The target, a DUF3253 domain-containing protein: MDPVETAIFDLLAKLPAGKSVSPEEVARALDATGWRRELGKVRAVAIGLARSGRLVILRHGKPADPDDFKGVWRMRLPQPDGAA

The starting nanobody: AVQLQASGGGFVQPGGSLRLSCAASGFTSSLFIMGWFRQAPGKEREFVSAIFLINGNAYYADSVKGRFTISRDNSKNTVYLQMNSLRAEDTATYYCAASYNARGLRASDFDYWGQGTQVTVSS

This is the structural model for those sequences.
């Protein structure tokens, strides 16, 4: 499994349902002192996960298109509709 | 290919309990979600419950909330449905389902299905 993917899911698994993490939080988990150089990899892996339905990319608290988003973003586990 | 083996169905009186099990095998990467659907004669298959395997987060149909509990044992690749306070309307064939993603909780959103196990609630 990709180390970036592992870091994303490890962080999300510790959170309450519906909570998100930032790319910086993931990057710092990968490399605390060199985290800035991890940001590009985090974005690329997150996009792939979102395309496959295993992650949701958020902009301003709302789901964003993984193929077309810019600026500040976060990520969370999917929340399927219709569940009570 | 992914195989799901459901067990634990049976006959029970109203107010009784049953515990369903679903063991998964044959997957090539981590399954993401597993769940239960049910189908009574003459009705469409309906969502009962699902659980994210990574964090244990659970979802329930309104009709079973407070009575049914879904749980997981990742070491055995198995999910369980504890069914308490059973009612006649819970009578159905129960199907285990799984997917590598969590796009939704409709039957069409699940890629793999087990054989059904019959639950009959009658006095």
């Amino acid at each position: 499994m990709d180390p970036v993917e592992t870091a994303i899911f490890d962080l999300l698994a510790k959170l309450p349902a519906g909570k998100s993490v930032s790319p910086e939080e993931v990057a710092r988990a990968l490399d605390a002192t060199g985290w800035r150089r991890e940001l590009g990899k985090v974005r690329a892996v997150a996009i792939g996960l979102a395309r496959s339905g295993r992650l949701v990319i958020l902009r301003h608290g709302k789901p964003a298109d993984p193929d077309d988003f810019k600026g500040v973003w976060r990520m969370r586990l999917p929340q399927p509709d219709g569940a009570a | 290919a992914v195989q799901l083996q459901a067990s634990g169905g049976g006959f029970v009186q109203p107010g009784g309990s049953l515990r369903l099990s679903c063991a998964a095998s044959g997957f090539t990467s981590s399954l993401f979600i597993m769940g239960w659907f049910r189908q009574a004669p003459g009705k469409e298959r309906e969502f009962v419950s699902a659980i994210f395997l990574i964090n244990g987060n659970a979802y329930y149909a309104d009709s079973v909330k407070g009575r049914f509990t879904i749980s997981r044992d990742n070491s055995k690749n198995t999910v369980y449905l504890q069914m308490n306070s059973l009612r006649a309307e819970d009578t159905a064939t129960y199907y285990c389902a799984a997917s590598y993603n969590a796009r939704g909780l409709r039957a069409s959103d699940f890629d793999y299905w087990g054989q059904g196990t019959q639950v009959t609630v009658s006095s």

The modelled site combined helical target residues (Phe9, Ala13, Arg51, Ser52) with loop residues (Ala17, Gly53, Arg54, Leu77, Pro78, Pro80). In the nanobody, numbered sequentially along its chain, CDR1 and CDR2 covered the largely nonpolar surface around target Phe9, Leu77 and Pro78. CDR3 hydrogen-bonded to the target backbone at Arg51, Ser52 and Gly53. All structures and effects on binding described here came from computation, and none was measured in an experiment.

Round 1 made Asn57→Ser in CDR2, and predicted binding improved. Asn57 had rested against target Ala17, whereas serine only brushed Leu12, Ala13 and Leu77. The nanobody shifted: its Asn55 gained packing and a hydrogen bond to the backbone at target Phe9, and its Ile54 traded target Leu77 for Met1. Binder Phe52 left target Pro80, and binder Arg103 lost its bond to target Ser52. The smaller side chain may have let the loop settle more favorably. This variant became the working design.

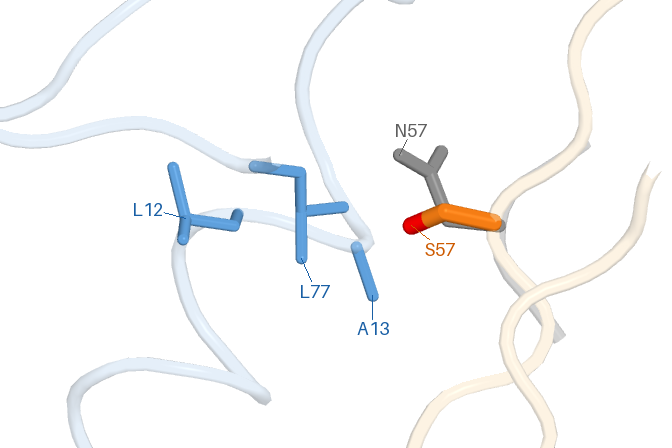
Asn57→Ser near target Leu12, Ala13 and Leu77, with the old binder laid onto the new pose, the old side chain gray, the new one orange and target residues blue. Here and below, any dashes link polar atoms that lie close in one sampled model; the text goes by what most predictions agree on, which may be fewer bonds.

Round 2 tried Tyr59→Asn in CDR2, which scored far below the working design. The tyrosine had lain against target Ala17, Gly18, Gln79 and Pro80 and hydrogen-bonded to the Gly18 backbone. The variant could not be placed reliably. Asparagine was probably too short to bridge these two target loops, and Tyr59 stayed.

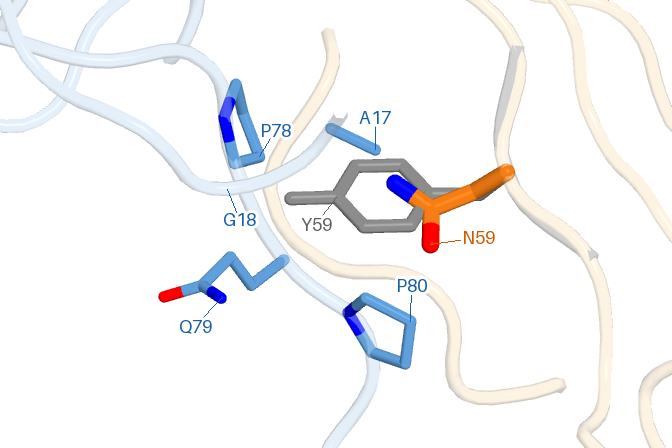
Tyr59→Asn laid onto the earlier pose, with target Ala17, Gly18, Gln79 and Pro80.

In round 3, Phe32→Ile in CDR1 sharply decreased predicted affinity. The ring had sat among target Phe9, Arg54 and Pro78, and no trustworthy complex emerged without it. A flat aromatic face suits such neighbors, and isoleucine, which branches close to the backbone, likely could not reproduce the fit.

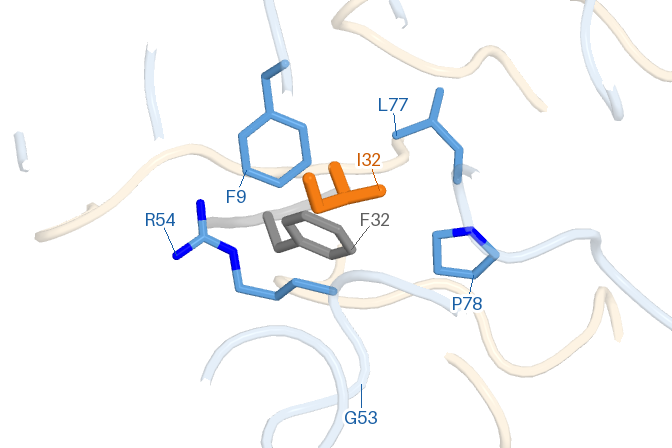
Phe32→Ile among target Phe9, Arg54 and Pro78.

Arg106→Thr in CDR3, the mutation of round 4, was predicted to diminish binding greatly. Arginine had packed against target Asp81 and formed a salt bridge with it. The variant's placement was uncertain, but a short, neutral threonine cannot supply that charge pairing, which plausibly explained the loss.

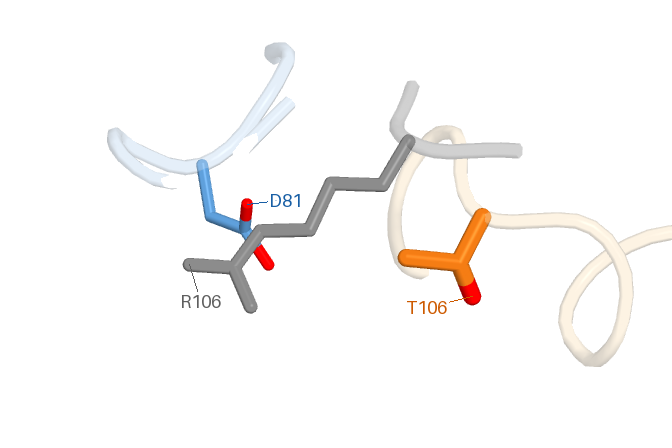
Arg106→Thr beside target Asp81.

Round 5 introduced Phe52→Leu in CDR2, and predicted affinity increased substantially. Phenylalanine had pressed against target Leu77 and Pro78, which leucine only grazed. As the pose shifted, binder Ile54 and Asn55 both reached target Leu77, and binder Ala102 reached Pro80. Ile54 gave up target Met1, and Asn55 lost its packing and hydrogen bond at Phe9. Removing bulk may have let neighboring residues close around Leu77. The mutation joined Ser57 in the working design.

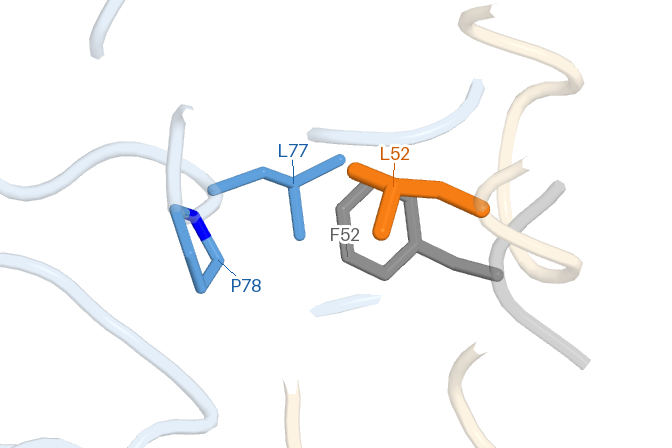
Phe52→Leu beside target Leu77 and Pro78.

Round 6 tested Ala102→His in CDR3 and gave a much poorer predicted binder. Alanine had tucked against target Pro78 and Pro80 while its backbone hydrogen-bonded to that of Gly53. No dependable arrangement was found for histidine, whose ring may have been too large for so close an approach. Alanine was retained.

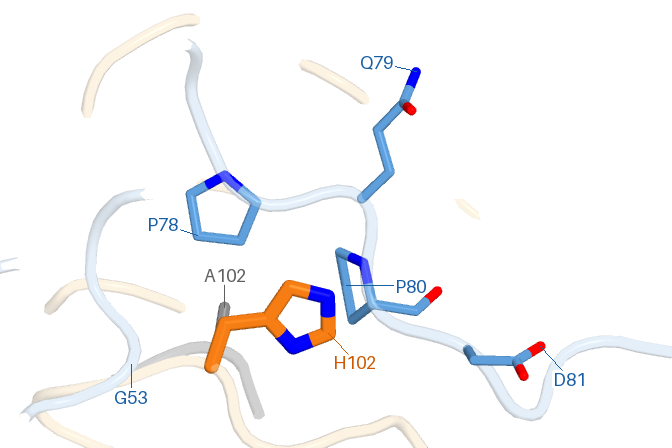
Ala102→His laid onto the earlier pose, with target Gly53, Pro78 and Pro80.

With Leu105→Phe in CDR3, in round 7, predicted binding was strongly reduced. Leucine had contacted target Pro80, Asp81 and Ala83 and shared a backbone hydrogen bond with Asp81. The variant's binding mode was unresolved. Both side chains are hydrophobic, so a mismatch of size or shape against this loop seemed the likely cause.

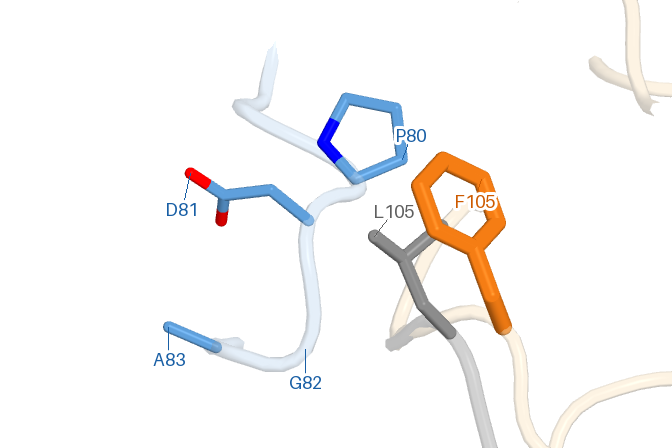
Leu105→Phe alongside target Pro80, Asp81, Gly82 and Ala83.

Round 8 made Ile54→Thr in CDR2, and the variant scored far below the working design. Isoleucine had covered a nonpolar patch formed by target Phe9, Ala13 and Leu77. Threonine yielded no reliable pose. It keeps the branching but is smaller and carries a hydroxyl, which presumably suited this oily surface poorly.

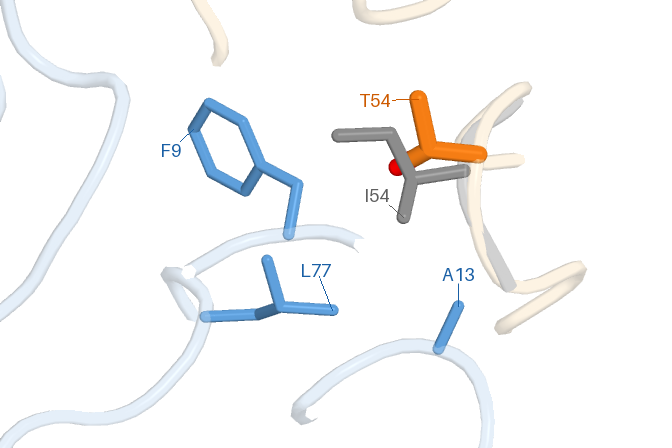
Ile54→Thr laid onto the earlier pose, with target Phe9, Ala13 and Leu77.

Round 9 tried Ile54→Phe at the same position, and predicted affinity decreased steeply. The packing against target Phe9, Ala13 and Leu77 gave way to a model too uncertain to interpret. Taken with the threonine result, this suggested that the patch needed a particular size and shape as well as hydrophobicity. Ile54 stayed.

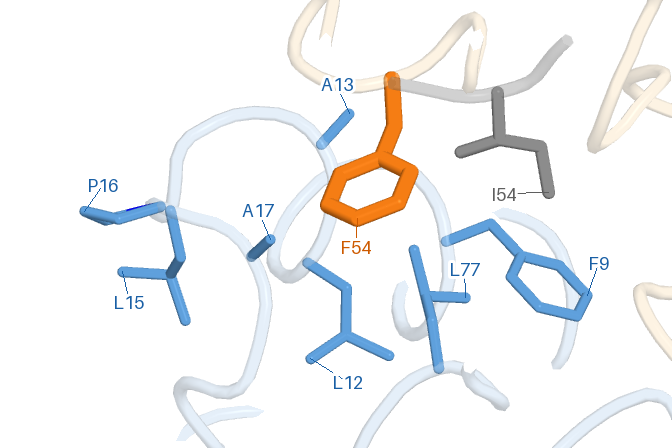
Ile54→Phe with nearby target residues, including Phe9, Leu12, Ala13 and Leu77.

In round 10, Ser57→Ile in CDR2 greatly reduced predicted binding. Serine by now only skimmed target Ala17, while isoleucine packed against it, so the contacts alone did not explain the drop. Asparagine had also leaned on Ala17 and scored below serine, hinting that a small residue fitted best here. Serine was kept.

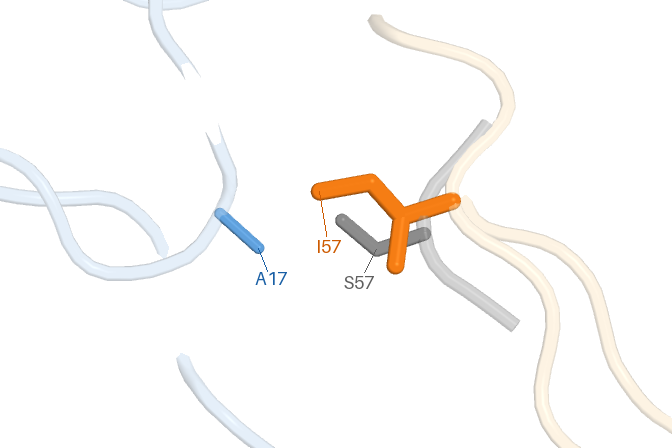
Ser57→Ile beside target Ala17.

Tyr100→Leu in CDR3, tested in round 11, was predicted to boost binding considerably. Both side chains made only glancing contact with target Arg54. Further along the loop, binder Arg106 gained packing against target Ala84, and binder Leu105 lost Ala83. These small changes did not account for so large a gain, though an indirect effect on the shape of CDR3 was possible. Leu100 was carried into the working design.

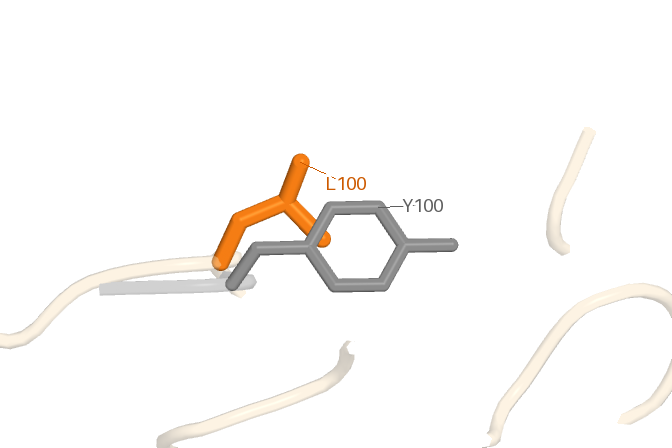
Tyr100→Leu, with no target residue close enough to be drawn.

Round 12 made Phe32→Trp in CDR1, producing a far poorer predicted binder. Where phenylalanine had nestled among target Phe9, Arg54 and Pro78, tryptophan gave no convincing complex. Aromatic character was apparently not enough, and the double ring may have exceeded the available space.

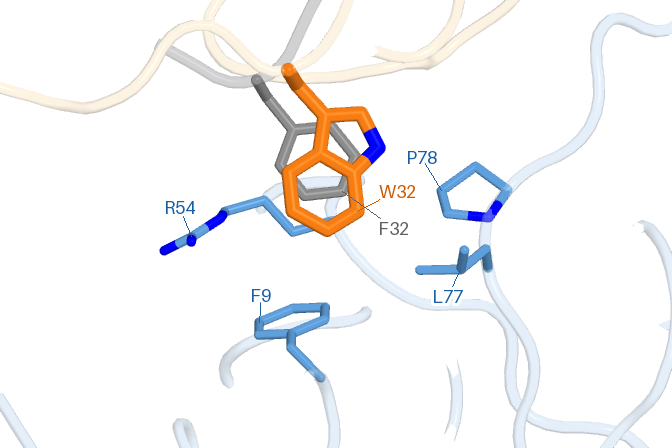
Phe32→Trp among target Phe9, Arg54, Leu77 and Pro78.

In round 13, Leu105→Ala in CDR3 brought a large decrease in predicted affinity. Leucine had packed against target Pro80 and Asp81 and bonded to the Asp81 backbone, whereas alanine scarcely reached either residue. Binder Arg106 also lost target Gly82. New contacts from binder Ile33, Leu52 and Tyr59, to target Pro80, Leu77 and Gln79 respectively, did not compensate. With phenylalanine also disfavored, leucine's intermediate size appeared to hold this loop best.

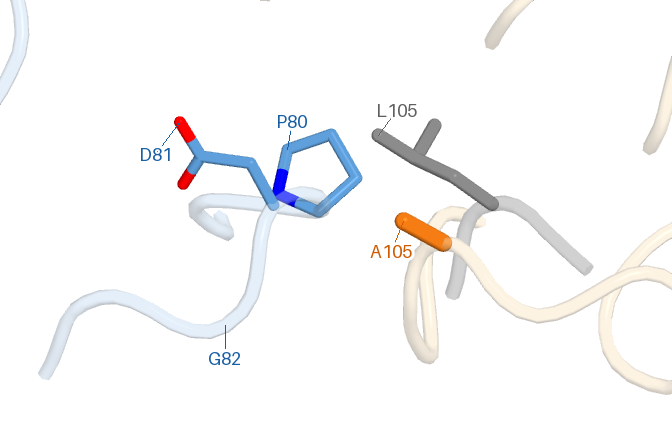
Leu105→Ala alongside target Pro80, Asp81 and Gly82.

Round 14 tested Gly104→Lys in CDR3, which scored below the working design. Glycine had lightly touched target Pro80 and Asp81, and lysine brushed only Pro80. Next door, binder Leu105 lost its backbone hydrogen bond with target Asp81 and took over the Gly82 contact from binder Arg106. Glycine's flexibility may have allowed the turn that aligned the two backbones, and it was retained.

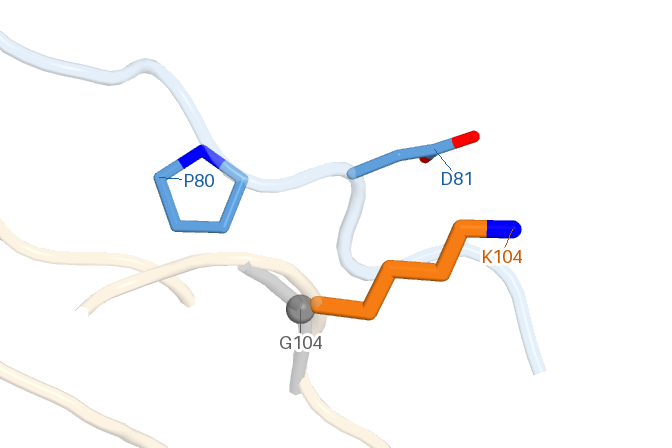
Gly104→Lys near target Pro80 and Asp81.

With Arg103→Gln in CDR3, in round 15, predicted binding was reduced. Arginine had hydrogen-bonded to the backbone of target Arg51 and lain along Ser52 and Gly53. Glutamine kept only the Gly53 contact. Although it can donate hydrogen bonds, it probably lacked the reach to make this one. Arg103 stayed.

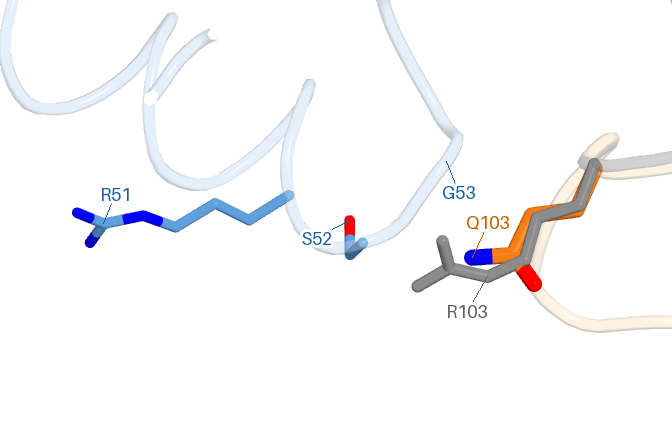
Arg103→Gln beside target Arg51, Ser52 and Gly53.

Round 16 tried Phe32→Leu in CDR1, and predicted affinity decreased. Leucine preserved the packing against target Arg54 and Pro78 but lost Phe9. New hydrogen bonds from the backbones of binder Ser30 and Leu100 to target Arg54 did not make up the difference. The penalty was milder than with isoleucine or tryptophan, suggesting that leucine partly mimicked the phenyl ring's fit. Phe32 was kept.

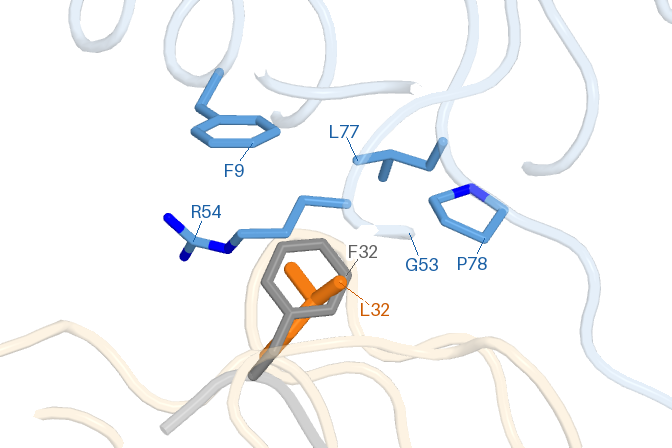
Phe32→Leu among target Phe9, Arg54 and Pro78.

The best design was the one from round 11, carrying Phe52→Leu, Asn57→Ser and Tyr100→Leu. It was a far better predicted binder than the start, and its interface was modelled with confidence.

Its sequence: AVQLQASGGGFVQPGGSLRLSCAASGFTSSLFIMGWFRQAPGKEREFVSAILLINGSAYYADSVKGRFTISRDNSKNTVYLQMNSLRAEDTATYYCAASLNARGLRASDFDYWGQGTQVTVSS

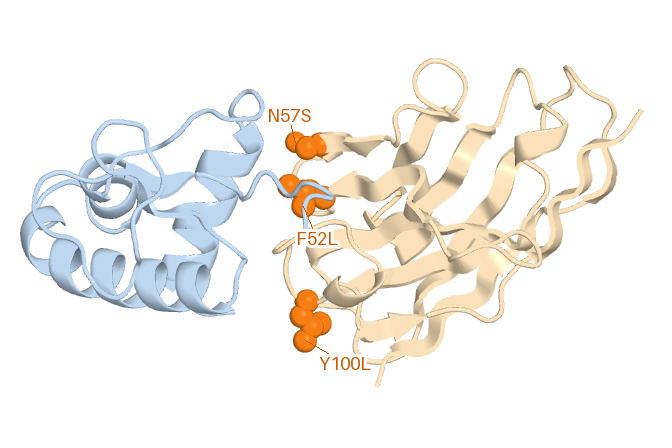
The whole final complex, with the target pale blue, the binder pale orange and its changed side chains (Leu52, Ser57, Leu100) as orange spheres.

For this target, the predictions favored closely fitted hydrophobic side chains: binder Phe32 against target Phe9, Arg54 and Pro78, a medium aliphatic Ile54 against Phe9 and Leu77, and an aromatic Tyr59 against Pro80. In CDR3 they favored a small Ala102 and a mid-sized Leu105, whose backbones paired with target Gly53 and Asp81, with a flexible Gly104 between them. Long, positively charged side chains completed the interface, with binder Arg103 reaching the target's Arg51 backbone and binder Arg106 lying along its C-terminal tail.

Where direct contact was light, at binder positions 52, 57 and 100, the smaller residues tried gave better predicted binding. The changes to avoid were adding bulk at positions 32, 54, 57, 102, 104 or 105, and trimming the side chains that carried the interface at 32, 54, 59, 103, 105 or 106.